# Reading an antibody interface with a DUF3630 protein

The target is a DUF3630 family protein from Pseudoalteromonas: MRKVVLSSTTLNLDEPEFQCSLTDELWHDGYEYVMMLDDAPILQRFWKHQYGLEAENPIQVSMLNQLTEELDKCIACYPMNKSLVAFSLEFKSLINKAVSYNCSLQIIAQ

The starting binder is an antibody Fv, with heavy-chain and light-chain variable domains: VH: QVQLQQSGPRLVRPSQTLSLTCAISGDSSSSNPRIWSWIRQSPSRGLEWLGRTFWRNSWDNDYAVSVKSRITVNPDTSRNQFTLQLNSVTPEDTALYYCARTQRVGRASYFAYWGQGTLVTVSS VL: QSALTQPASVSGSPGQSITISCTGTSSEVERLYRVSWYQQHPDKAPKVLLYDDSKRPSGVSSRFSGSKSGNTASLTISGLQAEDQADYHCSSRASPDILVFGGGTKLTVL

Here is the predicted structure of the unmutated complex.
Amino acid sequence: MRKVVLSSTTLNLDEPEFQCSLTDELWHDGYEYVMMLDDAPILQRFWKHQYGLEAENPIQVSMLNQLTEELDKCIACYPMNKSLVAFSLEFKSLINKAVSYNCSLQIIAQ
Amino acid sequence: QVQLQQSGPRLVRPSQTLSLTCAISGDSSSSNPRIWSWIRQSPSRGLEWLGRTFWRNSWDNDYAVSVKSRITVNPDTSRNQFTLQLNSVTPEDTALYYCARTQRVGRASYFAYWGQGTLVTVSS
Amino acid sequence: QSALTQPASVSGSPGQSITISCTGTSSEVERLYRVSWYQQHPDKAPKVLLYDDSKRPSGVSSRFSGSKSGNTASLTISGLQAEDQADYHCSSRASPDILVFGGGTKLTVL
Repeated sequence: MRKVVLSSTTLNLDEPEFQCSLTDELWHDGYEYVMMLDDAPILQRFWKHQYGLEAENPIQVSMLNQLTEELDKCIACYPMNKSLVAFSLEFKSLINKAVSYNCSLQIIAQ
Repeated sequence: QVQLQQSGPRLVRPSQTLSLTCAISGDSSSSNPRIWSWIRQSPSRGLEWLGRTFWRNSWDNDYAVSVKSRITVNPDTSRNQFTLQLNSVTPEDTALYYCARTQRVGRASYFAYWGQGTLVTVSS
Repeated sequence: QSALTQPASVSGSPGQSITISCTGTSSEVERLYRVSWYQQHPDKAPKVLLYDDSKRPSGVSSRFSGSKSGNTASLTISGLQAEDQADYHCSSRASPDILVFGGGTKLTVL
């Protein structure tokens, strides 16, 4: 399972509003849906585990607007996939927090 | 109902390309995903999944790490066939090669249909 | 060698129950996902017995059952019969795009 958190030294990153988790079930079952998206390189790279862990090669602040657009496409293309939609909405909520605090996103492997 | 028929040469020289074809018949349902795989079997390694070609909005491929640099799997939709090409073979590529087609049930899947197998020997 | 570890051989007498294990390694398979089991008689292609850890396709005897706990899956054959003498293979997704097999288990019936 992979958890996405704000890259911050001043926030309590254990609070639910500062994290988002990709379950192993959705990681496997959502793969083909995510890979079918047009022009969604950030989300696809995330799903392939191609970002680093913790401070290593995080999802940069400059990527957050594009990632929001990719998640919006995901929700629009796959409204019947309830778990993928729910995750995409949680991820967008986390991105809104990251933008508010001007933080990148780090990935924690569990 | 669904049948997979394999063809291709059984002897290949080292450094050459192994090429096999799998023809699929009886598979007309739109509920059956077009996920077509190659699997090989040897006494030393057992069954080894090599890769697949599959349809999403276009044909795409996934390959096992061990062969990724040498493998190509190509669909031929006009003949309902797919091919395996494995470049730069060595004697370690000697194996019984199977093609297989996935059956999907909900979010799960398995190899429901297998070809008859082709024993390919890589030798001088 | 194989990404999934199975015992090389198991044996049993007619009427007994036997269990074949399939265990993932941390270096190649972080977690078993949707395990399948295949039976293979000599000179025949493998034939599916179980998928999605424990589900049987139509036509497979209820003598075959499966379970998964942690990183180990198990195939149990109850009421062992002579025709059960075969090789048995497990498979799992190592990641959404990579499938792996076990090394196989030869079952000898008496």

The site is mostly helical. It combines the target's acidic E25, D29 and E32 with the rings of W27, H28 and Y31 and the nonpolar M36. At the start, heavy-chain R52 and R104 form salt bridges with target E32, light-chain R34 pairs with target D29, and the CDR-L3 loop lies against the rings.

All structures here are predictions, and every effect on binding is computed from them, not measured. Residues are numbered sequentially along each chain, without an antibody numbering scheme. Each step makes its substitutions in the working design, the best variant so far, and is compared with it.

## The light-chain loops

Q: Should light-chain Y33H go into the affinity-maturation round?

A: No; it is predicted to undermine binding. In CDR-L1, Y33 rests against target E25, H28 and D29, hydrogen bonding to D29 and to the backbone of E25. With histidine, the complex cannot be modelled reliably. The shorter ring, lacking a hydroxyl, probably cannot span the same surface.

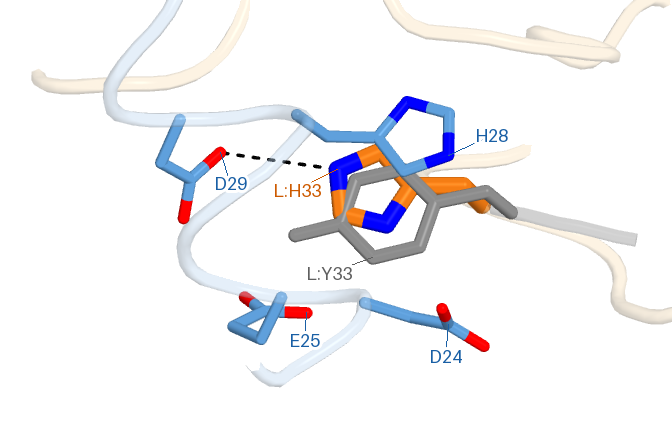
Light-chain Y33H beside target D24, E25, H28 and D29, with the old side chain gray, the new one orange and target residues blue. Dashes in these pictures mark polar contacts in a single prediction; only those that persist from model to model count as bonds in the text.

Q: Will light-chain Y33R/P96N let the binder engage the target more strongly?

A: No, less strongly, according to the prediction. Along with the tyrosine goes a CDR-L3 proline that nestles against target W27, H28 and Y31. Arginine might seem suited to the nearby acids, but no trustworthy arrangement of the complex emerges, and neither substitution can be blamed alone.

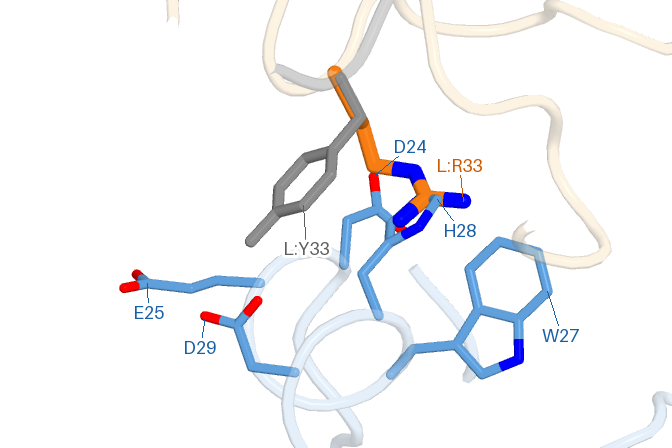
Light-chain Y33R, superimposed on one pose, with target D24, E25, W27, H28 and D29.

Q: True or false: relative to the working design, light-chain Y33H/L99P would favor binding.

A: False; it is expected to disfavor binding. L99 in CDR-L3 has no consistent contact with the target, and the variant's placement is uncertain. Since Y33H already fares worse alone, we learn only that L99P does not rescue it.

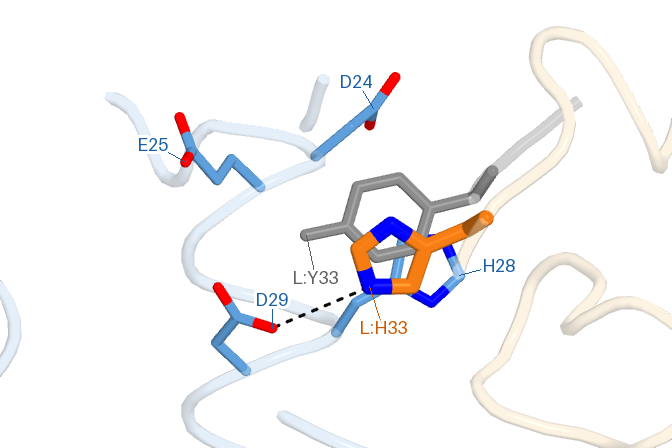
Light-chain Y33H near target D24, E25, H28 and D29.

Q: Does light-chain D97T belong in the affinity-maturation round?

A: No; it seems to weaken predicted binding. D97 in CDR-L3 lies against target Y31, while the threonine variant has no dependable pose. Losing the charge or adding a branch near the backbone might disturb the loop, but there are no new contacts from which to judge.

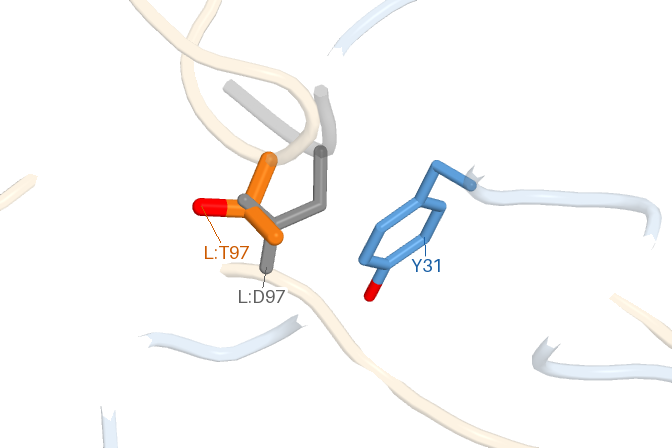
Light-chain D97T beside target Y31.

Q: Will light-chain Y33N/S95F give a stronger hold on the target?

A: No, the computed hold is weaker. Light-chain S95 touches target W27, so phenylalanine could in principle add contact between rings. It comes, however, with an asparagine much shorter than the tyrosine that reaches target E25, H28 and D29. The binding geometry is unresolved and the effects cannot be separated. The start remains the working design.

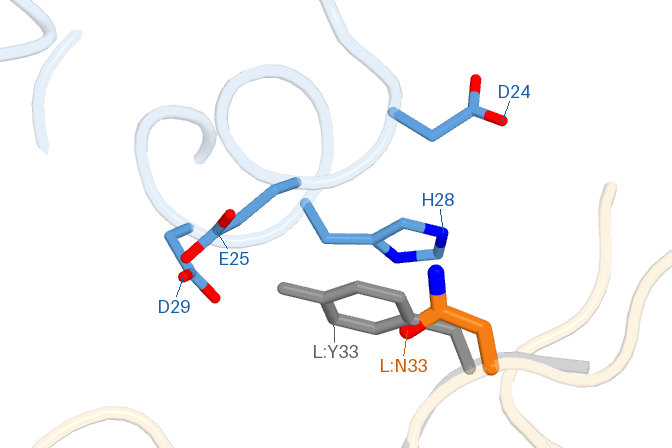
Light-chain Y33N, superimposed on one pose, with target D24, E25, H28 and D29.

## Around the target's rings and methionines

Q: True or false: heavy-chain P33F would favor binding to the target.

A: True, and the predicted gain is large. This CDR-H1 proline makes no lasting contact, whereas phenylalanine reaches target E32, Y33 and M36. Heavy-chain I35 also comes against target E32, and heavy-chain R56 gains hydrogen bonds to the backbone of target M35 and L37. The ring plausibly covers exposed nonpolar surface and helps seat its neighbors. P33F is carried forward.

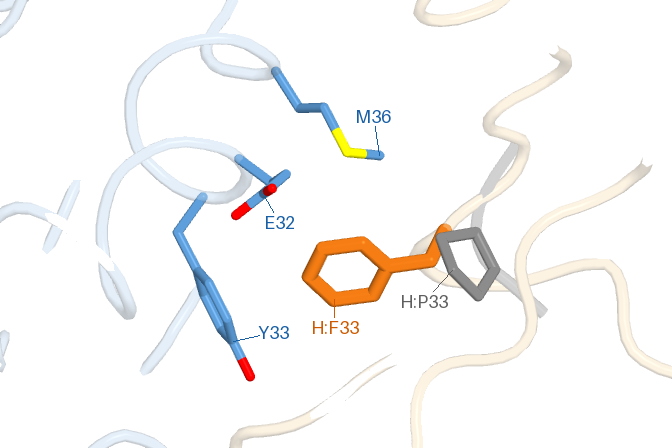
Heavy-chain P33F, superimposed on one pose, with target E32, Y33 and M36.

Q: Should light-chain P96L go into the affinity-maturation round?

A: No; it is predicted to undermine binding severely. Proline fits against target W27, H28 and Y31, and with leucine no reliable complex is obtained. Because leucine is also nonpolar, proline's compact shape or its restraint on the backbone is likely what matters.

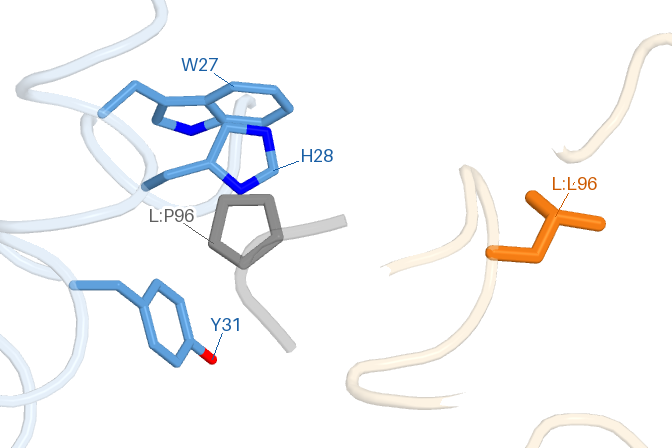
Light-chain P96L, superimposed on one pose, with target W27, H28 and Y31.

Q: Will heavy-chain R56N/W59G let the binder engage the target more strongly?

A: Yes, more strongly in the prediction. In CDR-H2, R56 touches target M36 and hydrogen bonds to the backbone of target M35, M36 and L37. Asparagine keeps only the contact with M36 here, and position 59 has no regular partner before or after. Heavy-chain S109 gains a hydrogen bond to target E32, while light-chain R93 stops leaning on target H28.

These contacts do not readily explain the gain. Shedding bulk may let the loop settle, but neither substitution can take the credit alone. Both join the working design.

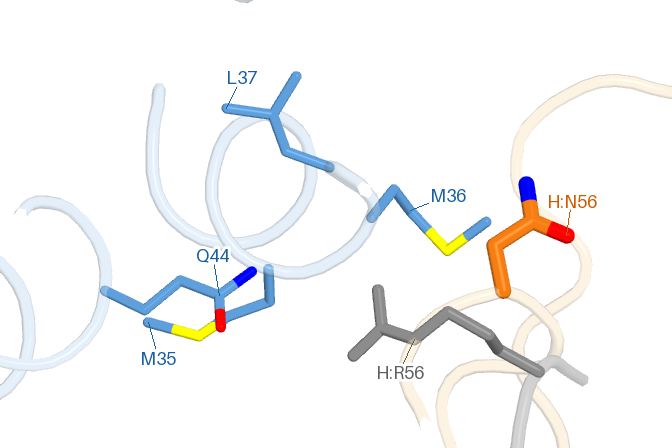
Heavy-chain R56N with target M35, M36, L37 and Q44.

## The acidic helix and its borders

Q: True or false: relative to the working design, light-chain E30R would favor binding.

A: False; predicted binding is essentially unaffected. Neither side chain at this CDR-L1 position engages the target consistently, which may be why reversing the charge matters little. Light-chain R34 gains a salt bridge to target E25 without evident benefit, and E30 stays.

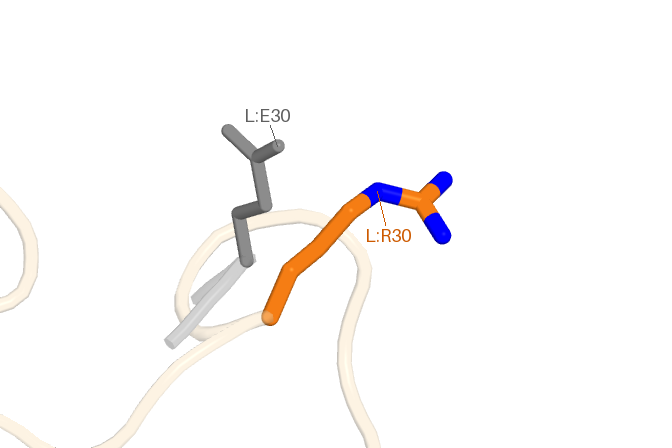
Light-chain E30R, with no target residue close enough to draw.

Q: Is heavy-chain I35K worth taking into the affinity-maturation round?

A: No; modelled binding is far worse. I35 in CDR-H1 sits against target E32 and M36. Lysine forms a salt bridge with E32 but leaves M36, and heavy-chain R52 loses its own bridge to E32. Heavy-chain F54 and R104 also lose contact with target M35 and Y33, respectively, although light-chain S95 moves against target W27. The new charge seems to displace an existing partner at the cost of nonpolar packing.

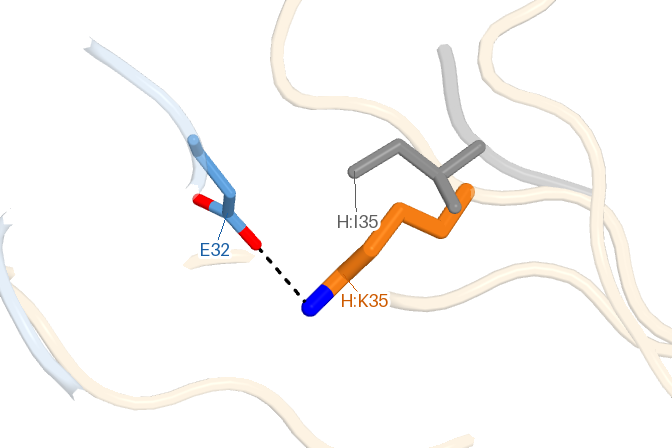
Heavy-chain I35K, superimposed on one pose, with target E32.

Q: Will heavy-chain G106Y strengthen engagement with the target?

A: No, it is expected to be about as strong. This CDR-H3 glycine only grazes target Y33, and tyrosine hydrogen bonds to that residue through its own backbone. Such a bond needs no ring, so the added side chain appears to contribute little. The bridge from light-chain R34 to target E25 appears again, but G106 is retained.

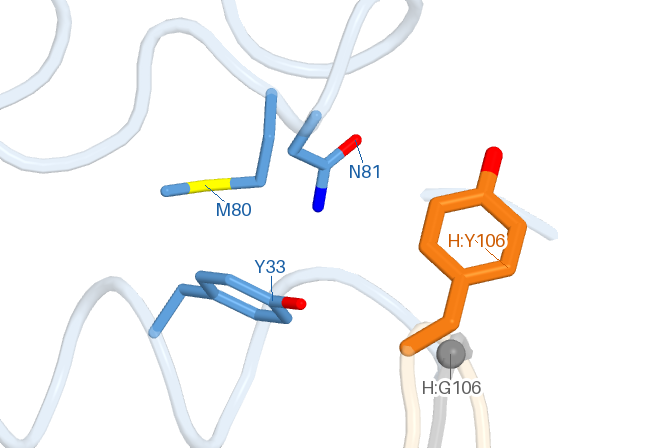
Heavy-chain G106Y with target Y33, M80 and N81.

Q: True or false: light-chain S95Q would favor binding to the target.

A: False; computed binding stays about the same. Serine and glutamine both merely brush target W27 and H28, so the extra length finds no firm partner. Light-chain R34 pairs with target E25 and light-chain R93 regains target H28, without a clear advantage. S95 stays.

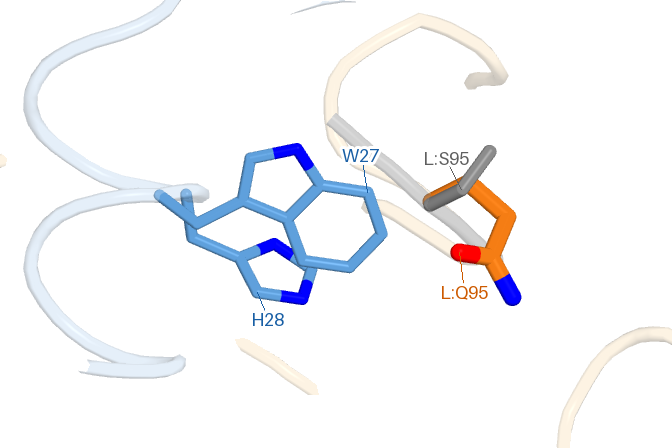
Light-chain S95Q beside target W27 and H28.

Q: Should heavy-chain R104V go into the affinity-maturation round?

A: Yes; it is predicted to boost binding. R104 in CDR-H3 forms a salt bridge with target E32, hydrogen bonds to the backbone of target D29 and lies against target Y33. Valine keeps only the last of these. Heavy-chain S109 also loses its bond to target E32, and light-chain Y33 lets go of target D29. In return, heavy-chain R52 meets target Y31, light-chain R34 bridges to target E25, and light-chain R93 settles against target H28.

With heavy-chain R52 already serving target E32, the arginine at 104 may crowd the area, while a small nonpolar residue suits the target's tyrosine. R104V enters the working design.

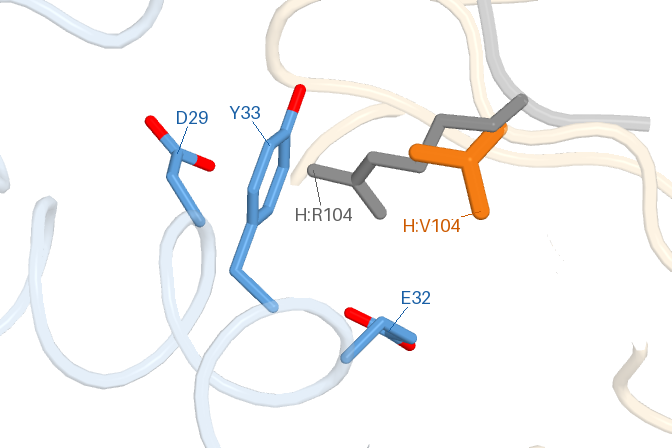
Heavy-chain R104V with target D29, E32 and Y33.

## Loops on both sides of the site

Q: Will heavy-chain D60H/S109T let the binder engage the target more strongly?

A: No, about as strongly in the prediction. In CDR-H2, D60 has a salt bridge to target K48. Histidine trades it for a hydrogen bond to target Y31 and contact with target M35 and K48. In CDR-H3, threonine meets target E32 more fully than serine does. Heavy-chain N56 and N57 add backbone-mediated hydrogen bonds with target M36 and D38. The gains may simply offset the lost charge pair, and neither substitution is kept.

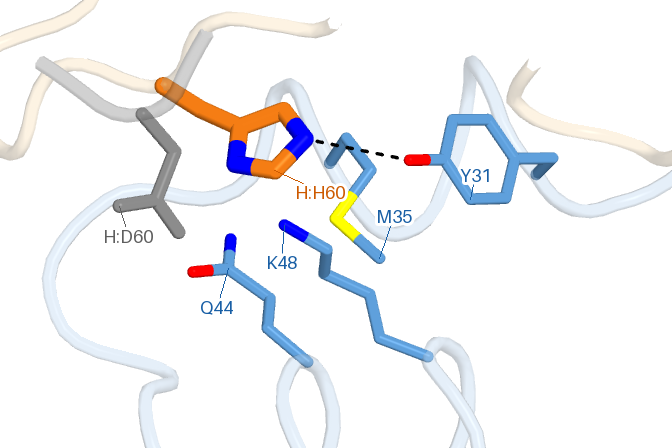
Heavy-chain D60H with target Y31, M35, Q44 and K48.

Q: True or false: with heavy-chain V104 now in place, light-chain E30R would favor binding.

A: False; again, binding is expected to be unaffected. Neither glutamate nor arginine finds a lasting partner on the target, and this time no contacts change elsewhere. The working design stands.

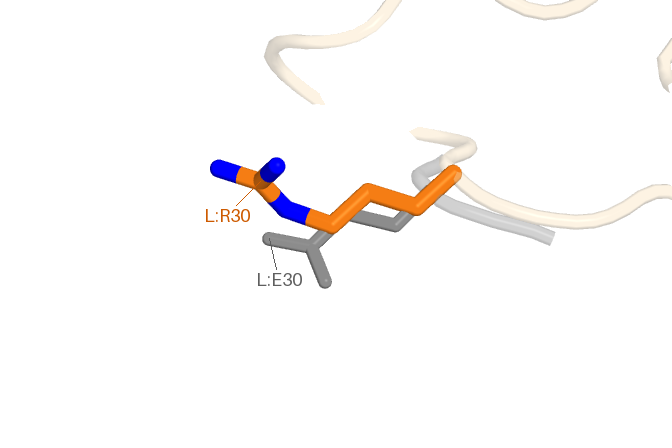
Light-chain E30R, with no target residue within drawing distance.

Q: Should heavy-chain F33W go into the affinity-maturation round?

A: It is optional; predicted binding seems unaffected. Phenylalanine lies against target Y33, M36 and Y78, whereas tryptophan holds no steady contact. Heavy-chain R52 loses target Y31, and heavy-chain N56 loses its bond to the backbone of target L37. New polar contacts may compensate: heavy-chain R34 bridges to target D38, and heavy-chain N57 hydrogen bonds to target D38 and D39. F33 stays.

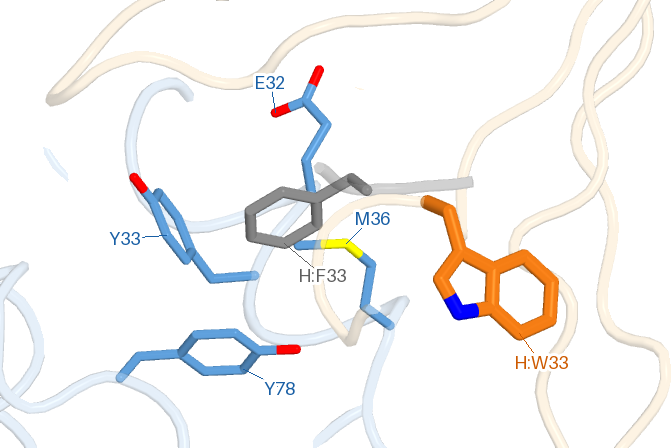
Heavy-chain F33W with target E32, Y33, M36 and Y78.

Q: Will heavy-chain N61E/light-chain P96S give a stronger hold on the target?

A: No, the modelled hold is weaker. Heavy-chain position 61 only skims target K48 either way, so glutamate gains no salt bridge. Light-chain S96 still touches target W27 and Y31 and now hydrogen bonds to target H28. However, heavy-chain R52 and light-chain R93 lose their packing with target Y31 and H28, and heavy-chain N56 loses its bond to target L37. A looser CDR-L3 would fit the P96L result, though N61E may contribute. Neither is kept.

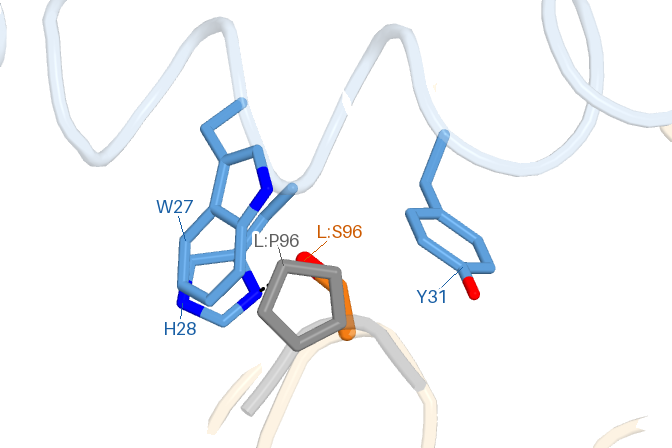
Light-chain P96S with target W27, H28 and Y31.

## The whole interface

The best design carries heavy-chain P33F/R56N/W59G/R104V and an unchanged light chain. Its interface is modelled with confidence, and its predicted binding ranks far above that of the start.

Its sequence is: VH: QVQLQQSGPRLVRPSQTLSLTCAISGDSSSSNFRIWSWIRQSPSRGLEWLGRTFWNNSGDNDYAVSVKSRITVNPDTSRNQFTLQLNSVTPEDTALYYCARTQVVGRASYFAYWGQGTLVTVSS VL: QSALTQPASVSGSPGQSITISCTGTSSEVERLYRVSWYQQHPDKAPKVLLYDDSKRPSGVSSRFSGSKSGNTASLTISGLQAEDQADYHCSSRASPDILVFGGGTKLTVL

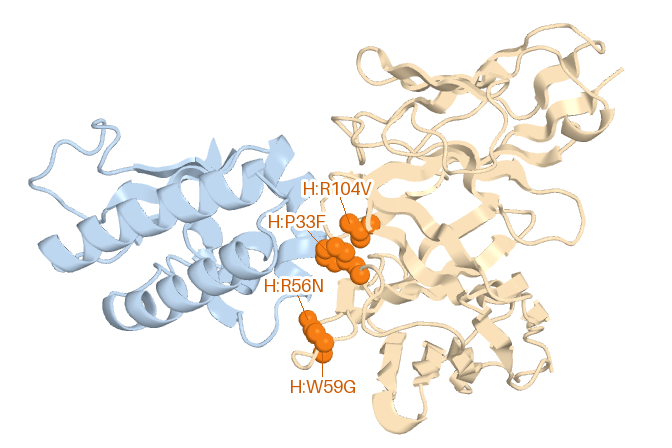
The whole final complex, with the target pale blue, the binder pale orange and side chains that differ from the start as orange spheres.

Over target Y33, M35 and M36, the predictions favor a nonpolar surface, supplied by heavy-chain F33, I35, F54 and V104. Phenylalanine at 33 and valine at 104 each help as single substitutions, and enlarging the ring to tryptophan adds nothing. Nearby, heavy-chain N56 is favored in combination with G59, and in the final complex it hydrogen bonds to the backbone of target M35 and L37.

Around that surface, the favored design matches charges. Heavy-chain R52 and light-chain R93 pair with target E32, light-chain R34 with target E25 and D29, and heavy-chain D60 with target K48, although this last pair appears replaceable. Against target W27, H28 and Y31, the predictions favor keeping the light chain's aromatic Y33, rigid P96 and short, acidic D97.

They argue most strongly against lysine at heavy-chain 35 and leucine at light-chain 96, and show little return from the larger side chains tried alone at light-chain 30 and 95 or heavy-chain 106. Acidic as this helix is, once target E32 has a partner, the predictions favor well-fitted nonpolar side chains beside it over more positive charge.